Student: The target is a bacterial DUF3127 domain-containing protein, with this sequence: MTIQISGKLHAIFEAQQITERFRKREFVLELSDNPDYPQYVMFQLANDRCDHIDGFGIGDIVHLEFNLRGREWNSPQGDTKYFNSLDVWKIEKTGSGNNALSGTDEPPPHNDEFLKDVPF

The starting nanobody, numbered sequentially along its chain, is: QVQLVESGGGLVQPGGRLRLSCAASGFAFDDAIMQWYRQSPGTERELVAAIIPGTGTTDYGDSVKGRFTISRDNAKTTVYLEMNSLKPEDTATYYCSAFVNYEDYWGRGTQVTVSS

Folding the sequences together gives this model.
């Protein structure tokens, strides 16, 4: 399932090796449907896609295509936690015309994301 | 490759104590929920203890709460299960498990037998 959104790049983090075969790079998009109440939403790029953001800067307006990925986890007491990720497979700059190519058209076939780690 | 290697199992009398260890490698340990499961013959696996990354919040199944303690050492990428006041019903194979990157990974298990 592919979802699309546009917003402003707010933060770009360093790539992180999670397992021998999986590397991810997180970034944050500012969504400002209401400028008084901006939303800051974390997305991730997997493996070779981590490099697709190299030509982008903070403040760029970008268009993303991404998949939702989610799992539940049940604690020993029976409490359930939900883990979600926003897995980007296409990113492009939509400003003044000179967009970097975010080149793969294929959604990732595997689920290599885990754990949010940032409190609000 | 993800590896989880349990150790510390054995034979112990009722009321005794054991400490299980699970050496982990091949994944971002600090980001994983680390867990202990157990399984007796003819039963389904039971999640008995879990420790959340970051905060280190722990949780326990009712059958072991107050007797078992899970802990983790991120520098050694090792998770522990301290088992006190052991009972015959604690007899099982104990498995270390990691929930990371939306997948469950499992160790081979270590046997704990509580018998008079």
């Amino acid at each position: 399932m592919t979802i699309q959104i546009s917003g402003k790049l707010h933060a770009i983090f360093e790539a992180q090796q999670i397992t021998e075969r999986f590397r991810k790079r997180e970034f944050v998009l500012e969504l400002s449907d209401n400028p008084d109440y901006p939303q800051y939403v974390m997305f991730q790029l997997a493996n070779d896609r981590c490099d697709h953001i190299d030509g982008f800067g903070i403040g760029d307006i970008v268009h993303l295509e991404f998949n939702l990925r989610g799992r539940e986890w049940n604690s020993p007491q029976g409490d359930t936690k939900y883990f979600n990720s926003l897995d980007v497979w296409k990113i492009e700059k939509t400003g003044s015309g000179n967009n970097a190519l975010s080149g793969t058209d294929e959604p990732p076939p595997h689920n290599d994301e885990f754990l949010k780690d940032v409190p609000f | 490759q993800v590896q989880l290697v349990e150790s510390g199992g054995g034979l112990v009398q009722p009321g005794g104590r054991l400490r299980l260890s699970c050496a982990a490698s091949g994944f971002a340990f600090d980001d994983a929920i680390m867990q202990w499961y157990r399984q007796s013959p003819g039963t389904e696996r039971e999640l008995v203890a879990a420790i959340i990354p970051g905060t280190g919040t722990t949780d326990y199944g009712d059958s072991v709460k107050g007797r078992f303690t899970i802990s983790r050492d991120n520098a050694k990428t090792t998770v522990y299960l301290e088992m006190n006041s052991l009972k015959p019903e604690d007899t099982a194979t104990y498995y270390c498990s990691a929930f990371v990157n939306y997948e469950d990974y499992w160790g081979r298990g270590t046997q704990v037998t509580v018998s008079s």

Tutor: All structures and binding changes here come from computer predictions, not lab measurements.

Student: Suppose someone swaps in I33V+Y102A. The binder's Ile33 in CDR1 rests on target Trp73 and Phe83. Its Tyr102 in CDR3 lies against target Arg69, Arg71 and Phe83, hydrogen-bonding to Arg71, Asn84 and Ser85. Is that an upgrade for binding?

Tutor: No, a predicted downgrade, so the starting design remains the parent sequence. No reliable binding arrangement emerges. Both side chains shrink, probably leaving gaps around Phe83, but their effects can't be separated.

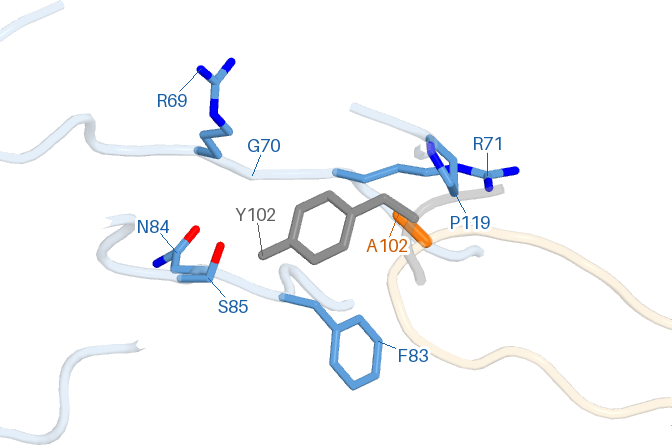
Y102A near target Arg69, Arg71 and Phe83, with the old side chain gray, the new one orange and target residues blue. In every panel, a dashed line is a polar contact in that particular model; only those that persist from model to model count as bonds in the text.

Student: Where does G54A+Y102L stand relative to the parent sequence? It replaces the same tyrosine, along with Gly54 in CDR2, which has no lasting target contact.

Tutor: Ahead in predicted binding, and both substitutions carry forward. Leu102 keeps the packing and its backbone hydrogen bond to Arg71, adds target Gly70, and gives up the bonds to Asn84 and Ser85. Ala54 makes no steady contact, while binder Ile33 loses Phe83 and Ile52 loosens from Trp73. Leucine may fit this patch more snugly, though it isn't tested alone.

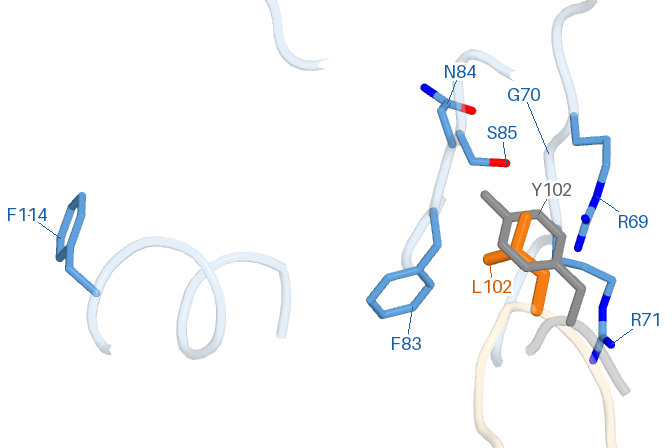
Y102L beside target Arg69, Gly70, Arg71 and Phe83.

Student: The binder's Asp59 in CDR2 hydrogen-bonds to target Ser75 and touches Pro76 and Gln77. After D59N, how well does it bind?

Tutor: Probably about as well as before, by the prediction, so the parent sequence stays. Asn59 keeps only Pro76, suggesting that the charge and the Ser75 bond contribute little overall.

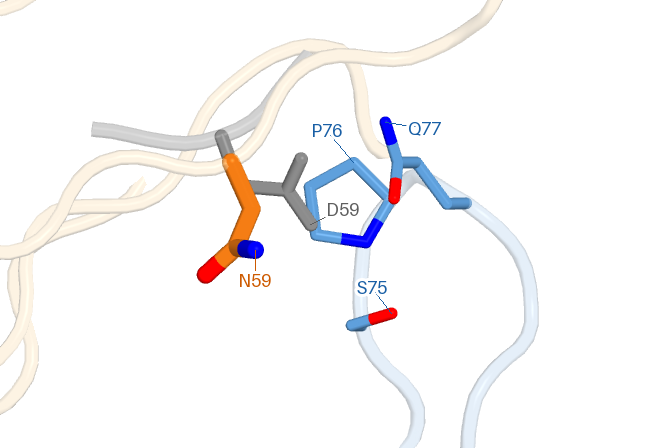
D59N beside target Ser75, Pro76 and Gln77.

Student: The binder's Asn101 in CDR3 touches target Phe22, and its backbone hydrogen-bonds to Arg69. Would N101Q be an upgrade?

Tutor: Yes, a predicted upgrade, and it joins the parent sequence. Gln101 keeps Phe22 and trades the Arg69 bond for hydrogen bonds to target Lys24 and Gln44. Binder Ile33 also regains Phe83. The extra methylene probably lets the amide reach partners that asparagine cannot.

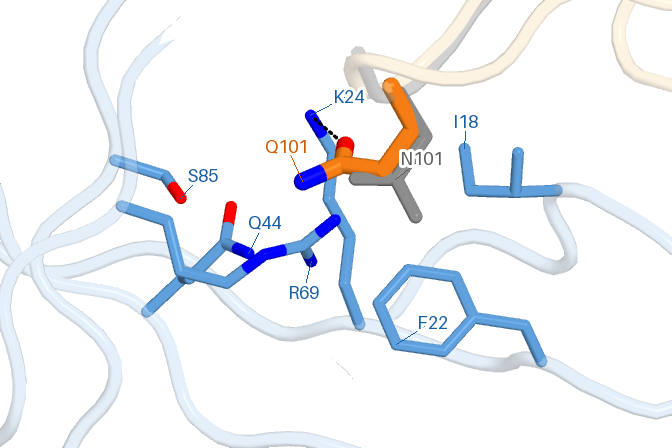
N101Q among target Phe22, Lys24, Gln44 and Arg69.

Student: Where does A50I stand? The binder's Ala50 in CDR2 sits against target Trp73 and Pro76.

Tutor: Far behind the parent sequence in the prediction, with no dependable placement on the target, so alanine stays. Its methyl group probably fills the available space already. A larger hydrophobic side chain helps only where there is room for it.

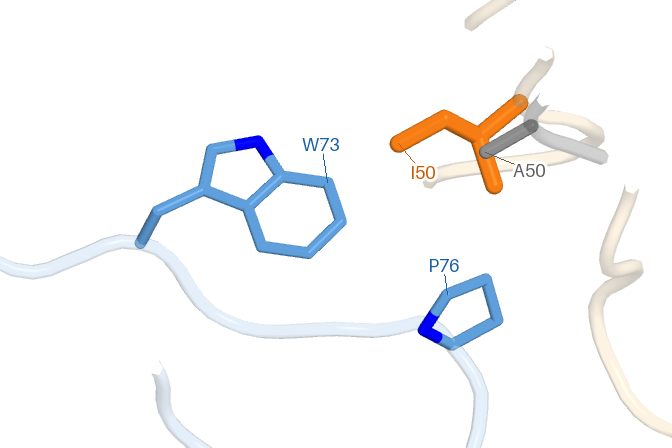
A50I beside target Trp73 and Pro76.

Student: In the binder, Gly26 in CDR1 grazes target Ile18, Thr19 and Glu20, and Ala50 meets Trp73 and Pro76. Leu102 contacts Arg69, Gly70, Arg71, Phe83 and Phe120. How is binding after G26I+A50I+L102I?

Tutor: Probably much weaker, as modelled, and the set is dropped. No convincing complex forms. A50I does that by itself, so this round says little about the other substitutions.

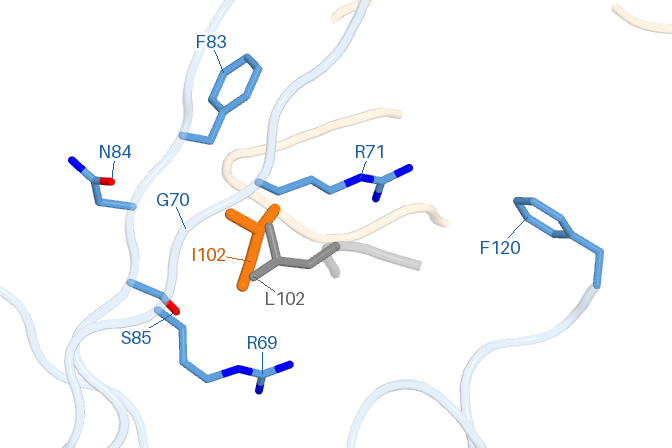
L102I near target Arg69, Gly70, Arg71, Phe83 and Phe120.

Student: Suppose someone swaps in V100F+D104G, both in CDR3. Val100 only brushes target Ile18, while Asp104 forms a salt bridge with Arg71. Is that an upgrade?

Tutor: No, a large predicted downgrade, and the parent sequence holds. The binder finds no trustworthy position. Glycine removes the charge pairing and may loosen the loop, while phenylalanine may be too bulky. Either could be responsible.

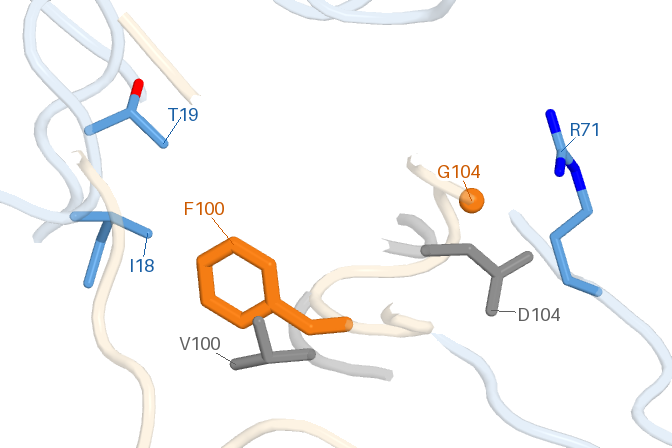
V100F+D104G near target Ile18, Thr19 and Arg71.

Student: Where does L102I+D104E stand? It changes the binder's leucine on the Arg69, Arg71 and Phe83 patch, and the aspartate paired with Arg71.

Tutor: Far behind in predicted binding, so neither is kept, and the structure is too uncertain to show contacts. These substitutions look conservative, but isoleucine branches closer to the backbone and glutamate holds its charge farther out. Shape may matter here as much as chemical class.

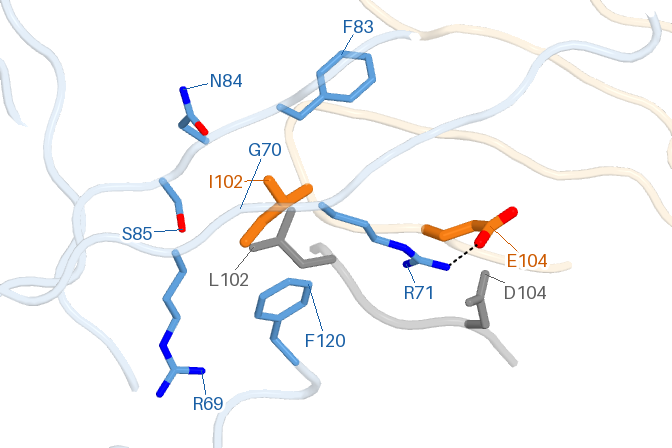
L102I+D104E near target Arg69, Arg71 and Phe83.

Student: How well does it bind after L102P+Y105S? Leu102 occupies that same patch, and the binder's Tyr105 in CDR3 skims target Thr19.

Tutor: Probably far less well, the prediction says, so both are discarded. Pro102 leaves the patch and touches target Phe22. Ser105 has no lasting contact, and binder Val100 gains a backbone bond to Arg71. Proline lacks a backbone NH and restricts the loop, which may explain the shift, though Y105S could contribute.

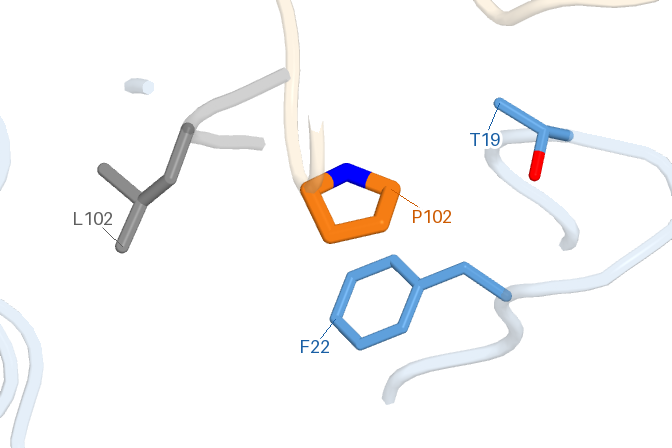
L102P near target Thr19 and Phe22, with the old binder laid onto the new pose.

Student: The binder's Gly56 in CDR2 has no steady target contact, and Val100 just reaches target Ile18. Would G56D+V100L be an upgrade?

Tutor: Yes, a predicted upgrade, and both enter the parent sequence. Leu100 now packs against Ile18, while Asp56 gains no stable partner. Leucine's longer reach toward a hydrophobic neighbour is the likelier explanation, but an indirect effect of Asp56 remains possible.

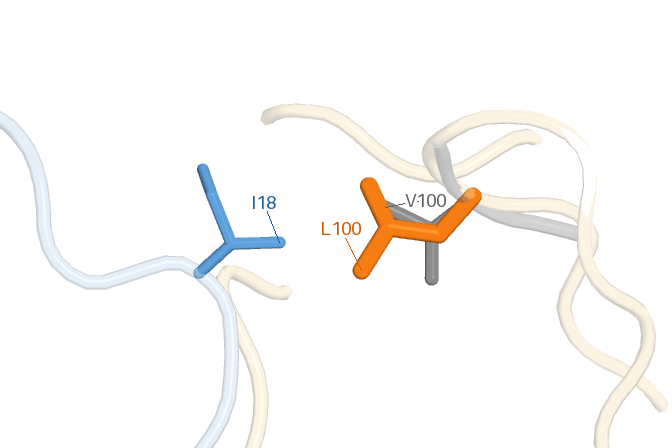
V100L beside target Ile18.

Student: Where does A28L+E103P stand? The binder's Ala28 in CDR1 touches target Ile18 and shares a backbone hydrogen bond with it. Glu103 in CDR3 forms a salt bridge with Arg69.

Tutor: Far behind in the prediction, leaving the parent sequence unchanged. Leu28 retains alanine's contacts, but Pro103 exchanges the salt bridge for contact with target Pro119. Binder Asp31, Leu100 and Gln101 lose target Gln16, Ile18 and Phe22, respectively. Leu100 instead bonds to Arg71, and Leu102 touches Phe22. Proline may be reshaping CDR3, although crowding by Leu28 could also matter.

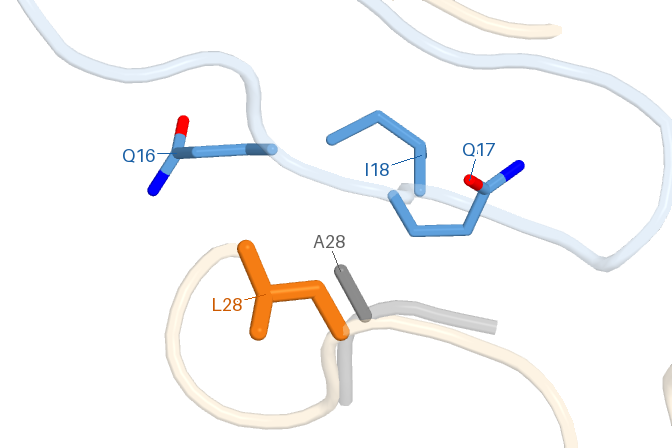
A28L beside target Gln16, Gln17 and Ile18.

Student: In the binder, Ile52 in CDR2 hardly touches target Trp73, and Asp59 contacts Ser75, Pro76 and Gln77. Gln101 lies against Phe22 and Lys24 and hydrogen-bonds to Gln44. How is binding after I52M+D59S+Q101E?

Tutor: Probably better, as computed, and all of them carry forward. Met52 packs on Trp73. Glu101 loses the Gln44 bond but touches Ile18, Phe22 and Lys24, forming a salt bridge with the lysine. Ser59 keeps only Pro76, and binder Tyr60 loses its backbone bond to Gln77. The charge pairing and methionine's flexible reach are plausible gains, though neither is isolated.

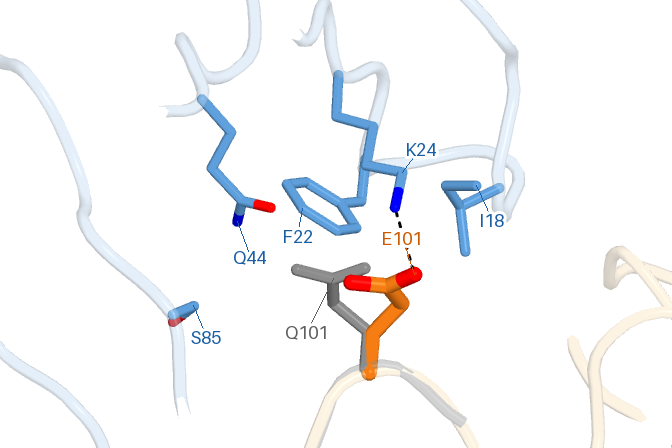
Q101E among target Ile18, Phe22, Lys24 and Gln44.

Student: Suppose someone swaps in D31Y+I33E in CDR1. Asp31 hydrogen-bonds to target Gln16, and Ile33 rests on Trp73 and Phe83. Is that an upgrade?

Tutor: No, a steep predicted downgrade with no credible bound structure, so both are dropped. Burying a carboxylate against aromatic rings is probably costly, and tyrosine may also disrupt the Gln16 bond.

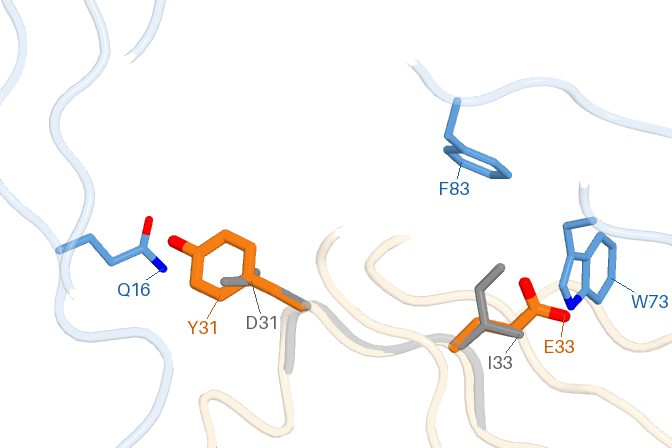
D31Y+I33E near target Gln16, Trp73 and Phe83, with the variant laid onto the earlier design's pose.

Student: Where does I33V+Q35Y stand? Besides that isoleucine, it replaces the binder's Gln35 in CDR1, which hydrogen-bonds to target Trp73.

Tutor: Far behind in predicted binding, so the parent sequence stays. Again the placement is unreliable. Valine may underfill the aromatic patch, while tyrosine may crowd Trp73 and displace the hydrogen bond.

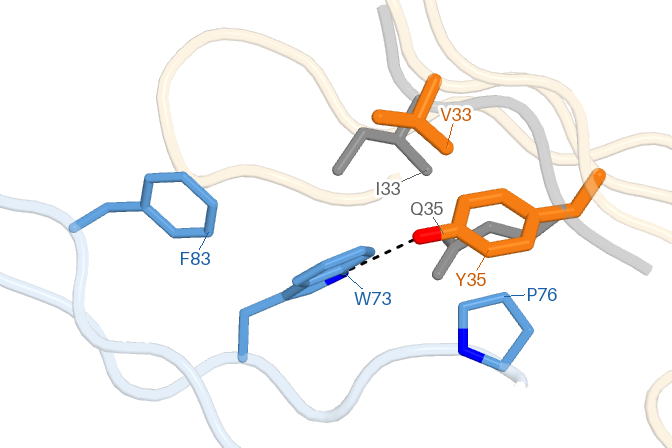
I33V+Q35Y near target Trp73, Pro76 and Phe83.

Student: The binder's Leu102 touches target Arg69, Arg71 and Phe83, with a backbone bond to Arg71, and Asp104 pairs with that arginine too. How well does it bind after L102I+D104F?

Tutor: Probably less well, according to the prediction, and neither is adopted. Ile102 touches Arg69, Gly70 and Phe83 but loses Arg71. Phe104 lies against Arg71 and Trp73, while binder Glu103 takes over the Arg71 salt bridge. These replacements apparently don't fully make up for the original hold on the arginine.

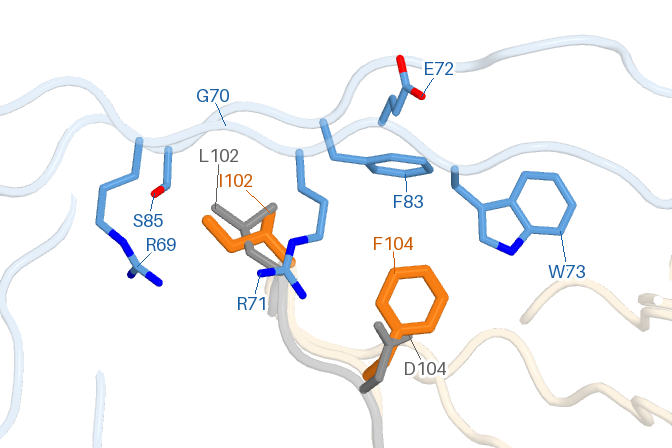
L102I+D104F among target Arg69, Gly70, Arg71, Trp73 and Phe83.

Student: The binder's Gln35 hydrogen-bonds to target Trp73, and Met52 packs against it. Would Q35L+M52Y be an upgrade?

Tutor: No, a large predicted downgrade, so both are left out. Leu35 and Tyr52 each touch Trp73, but the hydrogen bond disappears and binder Ala50 loses contact with the ring. The tryptophan may need a polar partner, or the stiffer tyrosine may push it out of place.

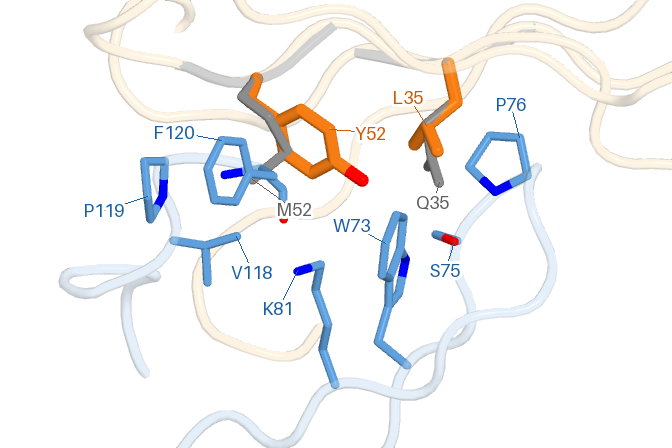
Q35L+M52Y near target Trp73, Ser75 and Pro76, with the old binder laid onto the new pose.

Student: Which design comes out best overall?

Tutor: The one carrying I52M+G54A+G56D+D59S+V100L+N101E+Y102L. It has a confidently modelled interface and is predicted to bind far better than the starting nanobody. Its sequence is: QVQLVESGGGLVQPGGRLRLSCAASGFAFDDAIMQWYRQSPGTERELVAAIMPATDTTSYGDSVKGRFTISRDNAKTTVYLEMNSLKPEDTATYYCSAFLELEDYWGRGTQVTVSS

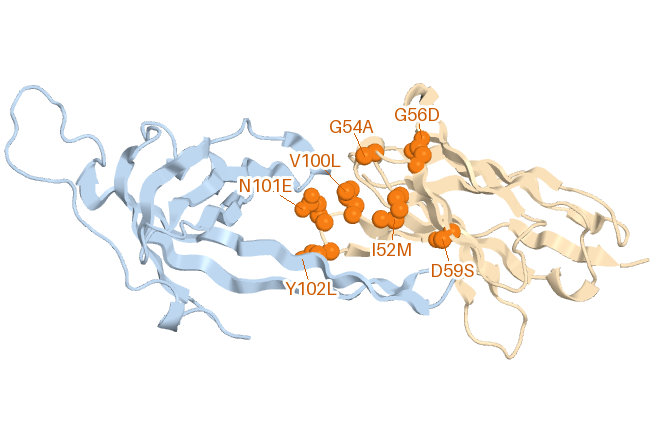
The whole final complex, with the target pale blue, the binder pale orange and side chains that differ from the start as orange spheres.

Student: What does this target want from a binder?

Tutor: The predictions favor a close fit around target Trp73 and Phe83. The binder supplies hydrophobic packing from Ile33, Met52 and Phe99, a small Ala50, and a hydrogen bond from Gln35. Position 59 is more forgiving, and positions 54 and 56 make no steady contact.

In CDR3, they favor leucine at 100 against target Ile18, and leucine at 102 against Arg69, Arg71 and Phe83. Acidic side chains suit the target's basic ones: Glu101 pairs with Lys24, Glu103 with Arg69, and Asp104 with Arg71. In CDR1, Ala28's backbone bonds to target Ile18, and Asp31 bonds to Gln16.

The clearest thing to avoid is bulk at binder position 50. The predictions also disfavor proline at 102 or 103, isoleucine or alanine at 102, shrinking or charging Ile33, and replacing Gln35 or Asp104. Those warnings are less certain, because each comes from substitutions made in combination.